User: My starting design is an antibody Fv against a SipL SPOCS domain-containing protein from Pseudobacteroides. How does it sit?

Target: MNSEIVLTSILLGSQDNIKSRKVLKGSFVLEEGQMDIYEIRKINAAICDVNDYEDEGTYYASGKVKVTMDYLVEKDCDNVESITYYLPFFLNREDKLEELQLERLSINVLFPRSLEIEAYVISCSCK

Starting design: VH: QVQLQESGPGLVKPSETLSLTCSISGVSISTQILSWIRQSPGKGLEWIGYIYSSGSTYYNPSLKSRLTISVDTSKNQFSLKITSVTAADTAVYYCASGDKYLPSYFEYWGQGTPVTVSS VL: EIVLTQSPATLSVSPGGRASLSCRASQSIDDNLSWYQQKPGQAPRLVIYGTDVPATDISPRFSGSRSGTDFNLTISRMQSGDFAVYFCQQAVGGTATFGQGTKLEIK

Modelled complex:
């Protein structure tokens, strides 16, 4: 059974302050010991492990989007399995004071054992 | 720091079985995808397969019928066997690993061990 | 099978110069491309993964980019340690393939 789940994060504050946007896409295959995905129940995502860089007056940031999913392994089951994946990123900044935010996340389960994760990371001006 | 080291015989006769072991230190094998890659002058870098600490394997389809990759978590080791070798299997063999939670499979590499298939 | 085709086979650059190496995928792999550096007698070393994410301890002089199925590795302000063979690699669907390599040599 194939399914697609789209998760949209609503940002507090102004979308007009976006200085850059990076779309991350990762493909993952569940380990044999991990149970098949029937239905995704809960998705948690956050930006973590952020590092700042400077090279010849250009600013960069690296980090990861940590995505944790709780899922049901079969219909009409209370058992929830949990799995975590990371989407690493590296992006330019105009200013080192810009903040990184997760704008949008979508998860597409292609088969019970394959998934694609798409995340939108934005860099915003601080005021 | 993460270190990988290949070991095994450097000379194998045609039709026999090539057998190599990789020892890992500096990281828990349970967090890694464990891979074998080989390199030859005629074919460059060729992925052979990988294994998780659970024992789950993924093999290069062109080699799959002759491959066995195994893991021994108690020894922090994983191994490669290729049966029915020919001169086409002559290469430098590398083991490699990467964090299984990241989409980078070959972050750490061994130094490589040359294997020659010759009578 | 996804084929990665690298060009040029050899690229000559003066120290301090800028190199741009190309890798083309035979079909879409999204951002799932890594770059490795290999010096004579050594194992490959990961420099970029996920198209443009530097590996641990890699200088910002190394940068990656993509346009469709065309990928580039750019090395700015070339240093002596940057002259090596570079390979691209993908692993979509759990099977991995490598490009044939580009030799980056001193002009």

Model: All structures and binding outcomes here come from computation rather than experiment. Numbering is sequential along each chain.

Heavy-chain Tyr101 pairs backbones with target Tyr86, while CDR-H2 meets the target loop at Glu31 and Glu32. Light-chain Tyr49, Val53 and Pro54 cover a hydrophobic target stretch, Pro88 to Phe90. Light-chain Asp30 and Asp52 form salt bridges with target Lys25 and Lys22, respectively.

User: What does heavy-chain S56A/light-chain V53S do?

Model: It is predicted to impair binding severely, so the starting design remains the baseline. Alanine lacks the hydroxyl of Ser56, which hydrogen-bonds to the target's Glu32 backbone. Polar serine replaces a valine resting on target Pro88 and Phe89. Either loss could matter, but the variant cannot be placed reliably.

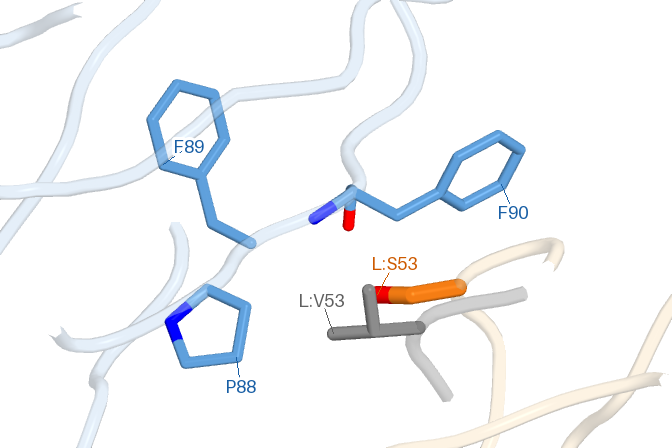
Light-chain V53S, with the old side chain gray, the new one orange, and target Pro88, Phe89 and Phe90 blue. Each close-up shows one of several predicted models, with close polar atoms joined by dashes; the text follows the consensus of the predictions, so the two can differ.

User: And heavy-chain L102S/light-chain N32F?

Model: The predicted effect is strongly negative. Leu102 lies against target Lys64 and Tyr86, whereas Asn32 only grazes target Lys25 to Ser27. Serine may offer too little nonpolar surface, or phenylalanine too much bulk; no dependable arrangement emerges to distinguish these.

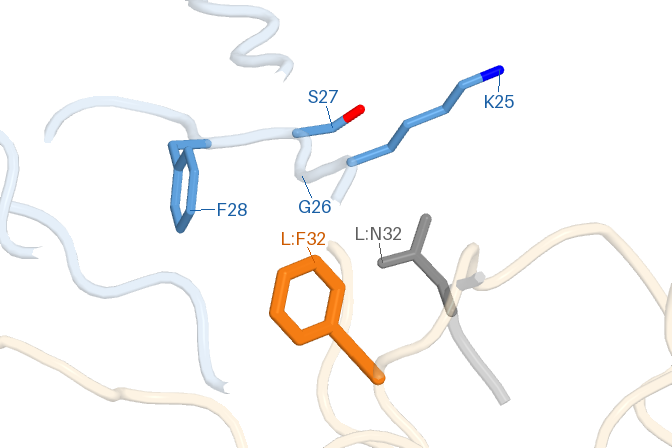
Light-chain N32F beside target Lys25 to Phe28.

User: What about heavy-chain S56M/L102F with light-chain N32R?

Model: This is expected to be a much weaker binder. All three side chains grow, which might crowd the interface, though the new contacts are too uncertain to read.

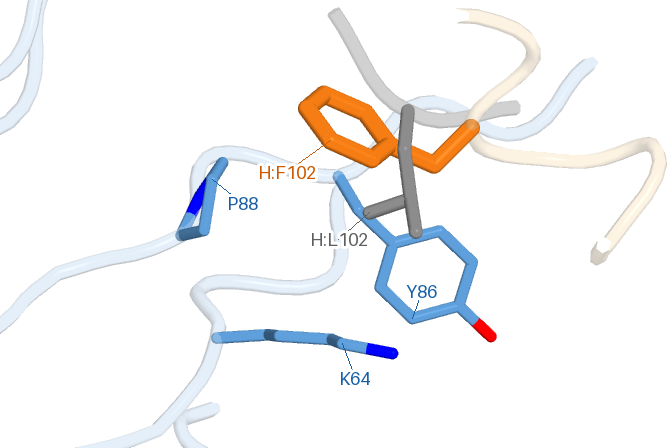
Heavy-chain L102F with target Lys64, Tyr86 and Pro88.

User: How does light-chain Y49M fare?

Model: It is predicted to improve binding and becomes the baseline. This framework position keeps its contact with target Pro88, and light-chain Val53 now also reaches target Phe90. Flexible methionine may let the hydrophobic surfaces settle together better than a rigid ring does.

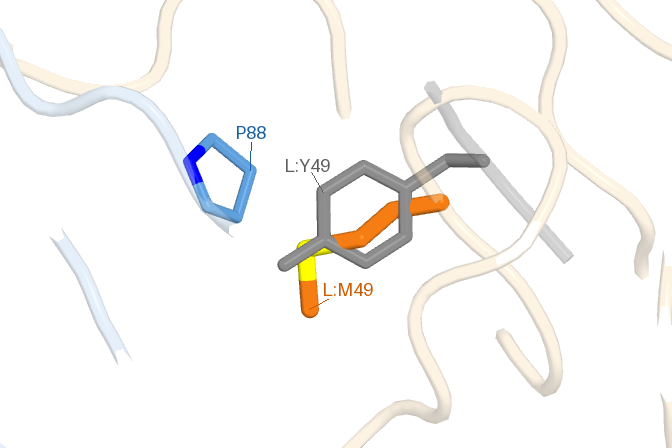
Light-chain Y49M next to target Pro88.

User: What happens with heavy-chain Y101F/L102R plus light-chain D52E?

Model: The combination is predicted to be very harmful and is dropped. Position 101 loses a hydroxyl, arginine brings charge where leucine touches target Lys64, Tyr86 and Pro88, and glutamate lengthens the acid paired with target Lys22. Repulsion from Lys64 is plausible, but there is no trustworthy bound structure to check.

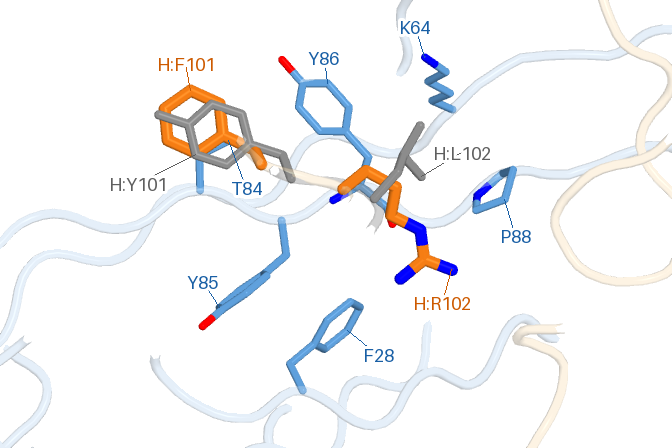
Heavy-chain Y101F/L102R among target Lys64, Thr84, Tyr86 and Pro88.

User: And heavy-chain S54N/light-chain D52M?

Model: The predicted effect is negative. Methionine still touches target Lys22 but cannot form the salt bridge, the likelier cost. Position 54 merely trades a faint contact with target Glu31 for one with Gly33.

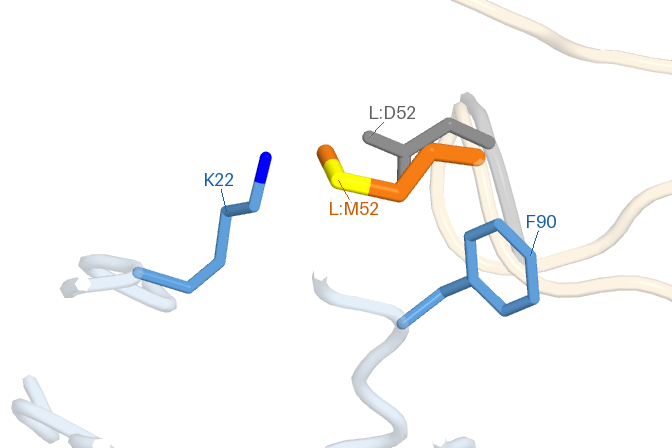
Light-chain D52M with target Lys22 and Phe90.

User: What of heavy-chain L102M with light-chain D30L/V92Y?

Model: This variant is expected to be a stronger binder, and all three changes carry forward. Met102 keeps leucine's contacts. Neither Asp30, despite its initial salt bridge, nor Val92 holds a steady contact in the preceding baseline. Now Leu30 lies against target Lys25 and Glu116, while Tyr92 meets target Ser27 and hydrogen-bonds to Glu116.

Backbone hydrogen bonds also appear from light-chain Asp31 to target Lys25 and from heavy-chain Thr57 to target Glu32. Fuller coverage of the strands probably helps, although no single change can take the credit.

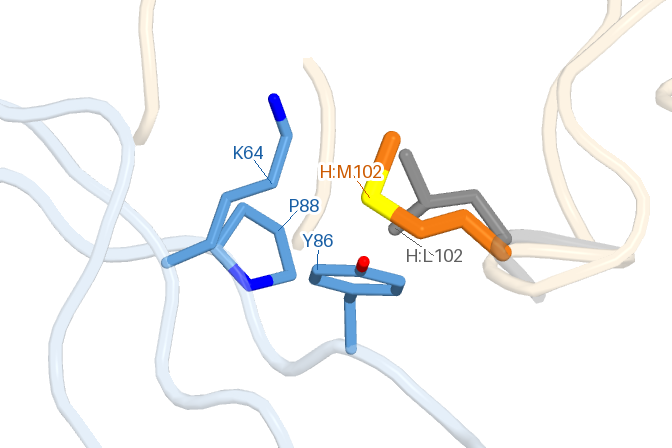
Heavy-chain L102M beside target Lys64, Tyr86 and Pro88.

User: How about heavy-chain Y101Q/light-chain N32D?

Model: The pair is predicted to be helpful, making it the new baseline. Gln101 preserves tyrosine's contacts with target Thr84 and Tyr86, including the backbone pairing. Asp32 keeps the hydrogen bond to the target's Ser27 backbone, adds one to its side chain and touches target Gly26. A carboxylate is a good acceptor for a serine hydroxyl, which may explain the gain. Light-chain Leu30 also reaches Ser27, while heavy-chain Thr57 loses its bond.

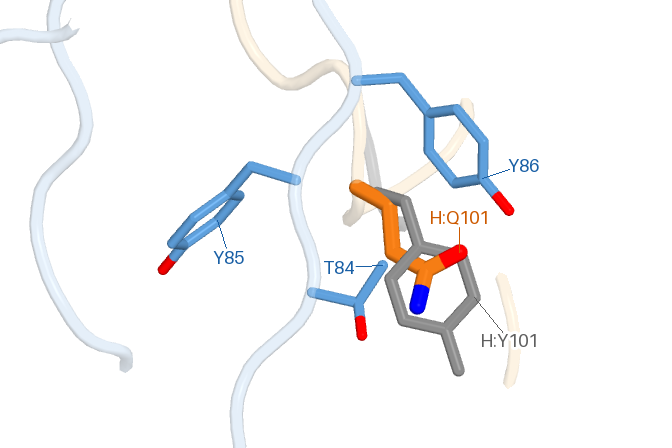
Heavy-chain Y101Q along target Thr84, Tyr85 and Tyr86.

User: What does light-chain L30D/D32N do?

Model: These reversions are predicted to impair binding, so Leu30 and Asp32 stay. Both replacements only brush the target strand around Ser27. Light-chain Asp31 loses its bonds to target Lys25, and heavy-chain Tyr58 its bond to target Leu30. The baseline side chains seem to hold CDR-L1 against the strand.

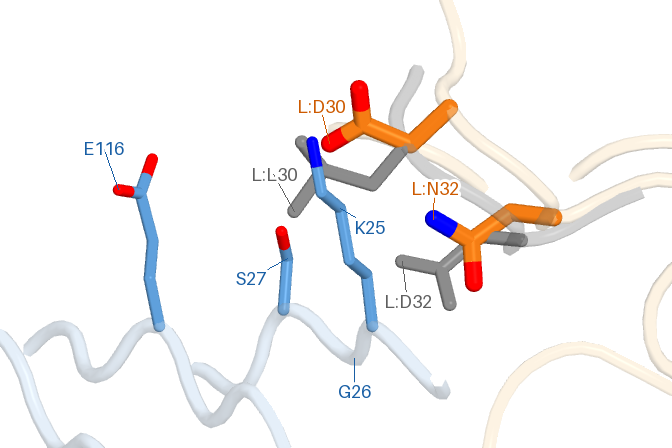
Light-chain L30D/D32N with target Lys25, Gly26, Ser27 and Glu116.

User: And heavy-chain Q101Y/light-chain A55G?

Model: The predicted effect is roughly neutral, and the baseline stands. Tyrosine makes the same target contacts as glutamine, and position 55 has no lasting contact either way. Gains elsewhere, including heavy-chain Tyr105 against target Pro88, accompany the loss of light-chain Leu30's contact with target Ser27.

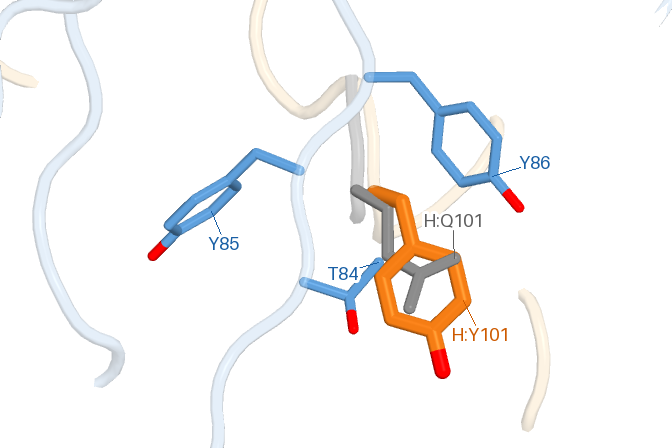
Heavy-chain Q101Y near target Thr84 to Tyr86.

User: What about light-chain D52T/P54D?

Model: A weaker binder is expected. Threonine gives up the salt bridge to target Lys22, and aspartate replaces proline against target Phe90, putting charge on a hydrophobic ring. Either could outweigh the contacts gained elsewhere.

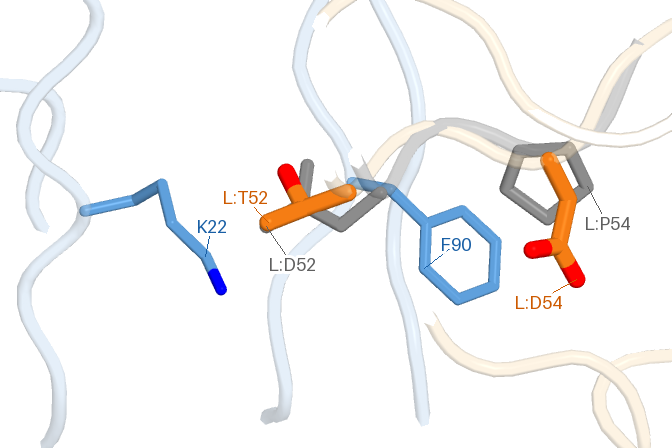
Light-chain D52T/P54D beside target Lys22 and Phe90.

User: How does heavy-chain Q101I/light-chain D32S compare?

Model: It is predicted to impair binding greatly. Ile101 retains the pairing with target Tyr86 but loses Thr84. Ser32 scarcely reaches target Ser27, losing aspartate's hydrogen bonds, and light-chain Leu30 comes off target Lys25 and Gly26. A loosened CDR-L1 may be responsible, though isoleucine could contribute.

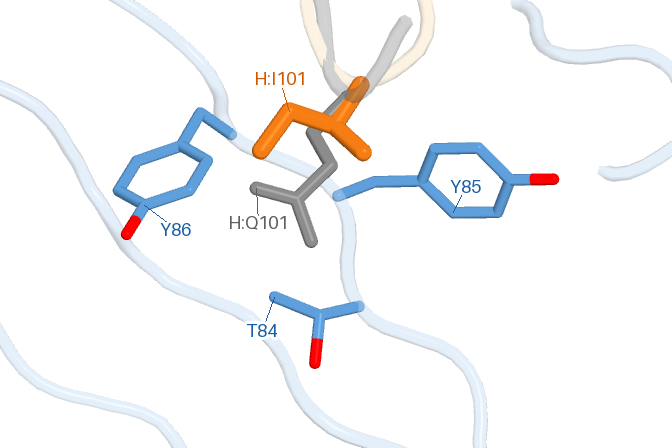
Heavy-chain Q101I with target Thr84, Tyr85 and Tyr86.

User: And heavy-chain Q101Y alone?

Model: It is predicted to be harmless but no better, so Gln101 stays. Contacts with target Thr84 and Tyr86 persist, and heavy-chain Ser56 gains a hydrogen bond to target Glu31. This tie suggests that light-chain N32D supplies the benefit in its earlier pairing with heavy-chain Y101Q.

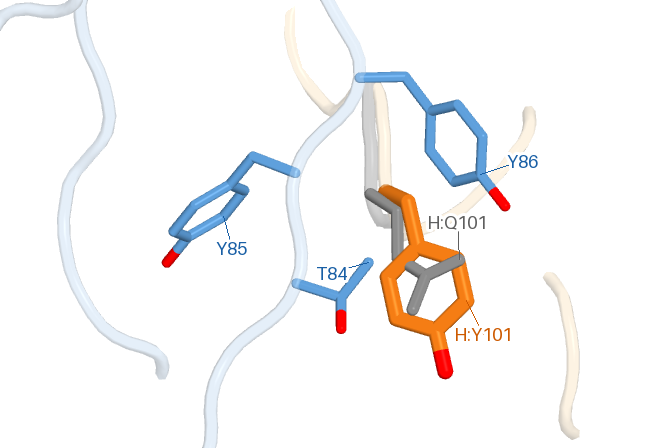
Heavy-chain Q101Y alongside target Thr84 to Tyr86.

User: What happens with light-chain Y92M/G94D?

Model: This variant is predicted to be harmful. Methionine loses tyrosine's hydrogen bond to target Glu116 and most of its contact with Ser27, while position 94 loses a glancing contact with target Val29. Light-chain Asp31 also stops pairing backbones with target Lys25. The missing ring and hydroxyl are a likely cause, though not an isolated one.

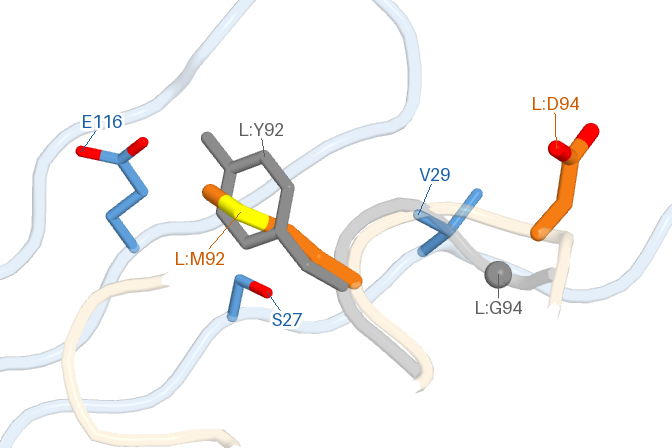
Light-chain Y92M/G94D with target Ser27, Val29 and Glu116.

User: And heavy-chain T57N?

Model: Essentially no effect is predicted, leaving the baseline unchanged. Both side chains only skim target Glu32. Heavy-chain Tyr58 loses its hydrogen bond to the target's Leu30 backbone, apparently at little cost.

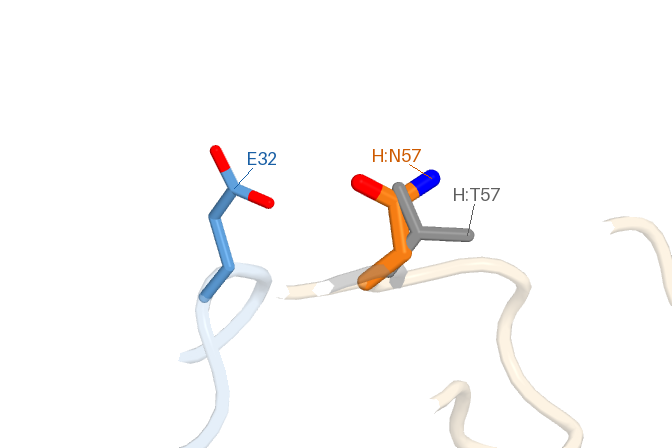
Heavy-chain T57N near target Glu32.

User: Which design comes out best overall?

Model: The one carrying heavy-chain Y101Q/L102M and light-chain D30L/N32D/Y49M/V92Y. It is expected to be a much stronger binder than the start, and its interface is modelled with confidence.

Final design: VH: QVQLQESGPGLVKPSETLSLTCSISGVSISTQILSWIRQSPGKGLEWIGYIYSSGSTYYNPSLKSRLTISVDTSKNQFSLKITSVTAADTAVYYCASGDKQMPSYFEYWGQGTPVTVSS VL: EIVLTQSPATLSVSPGGRASLSCRASQSILDDLSWYQQKPGQAPRLVIMGTDVPATDISPRFSGSRSGTDFNLTISRMQSGDFAVYFCQQAYGGTATFGQGTKLEIK

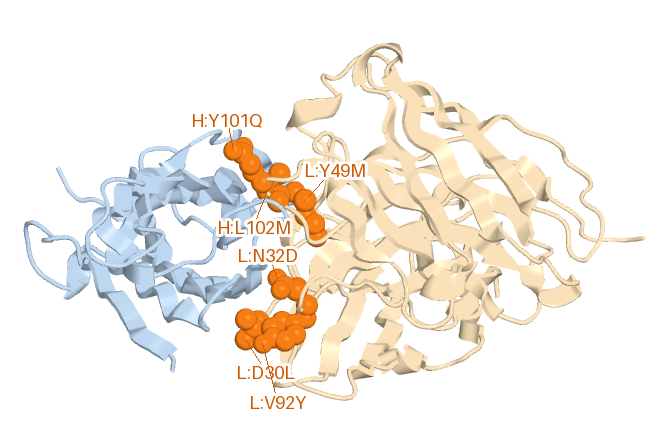
The whole final complex, with the target pale blue, the binder pale orange and side chains that differ from the start as orange spheres.

User: So what does this target want from a binder?

Model: The predictions favor close light-chain coverage of target Lys25 to Ser27 and Glu116: nonpolar leucine at 30, backbone pairing at 31, a hydrogen-bonding aspartate at 32 and tyrosine at 92. Over target Pro88 to Phe90, they favor nonpolar light-chain Met49, Val53 and Pro54, with Asp52 pairing with target Lys22.

On the heavy chain, glutamine or tyrosine at 101 supports backbone pairing with target Tyr86, and leucine or methionine at 102 suits the surface by target Lys64.

The predictions disfavor variants that put polar or charged groups on these hydrophobic contacts, remove the acid at light-chain 32 or 52, or place bulky residues at light-chain 32. Those cautions come from combined changes, so each remains an inference.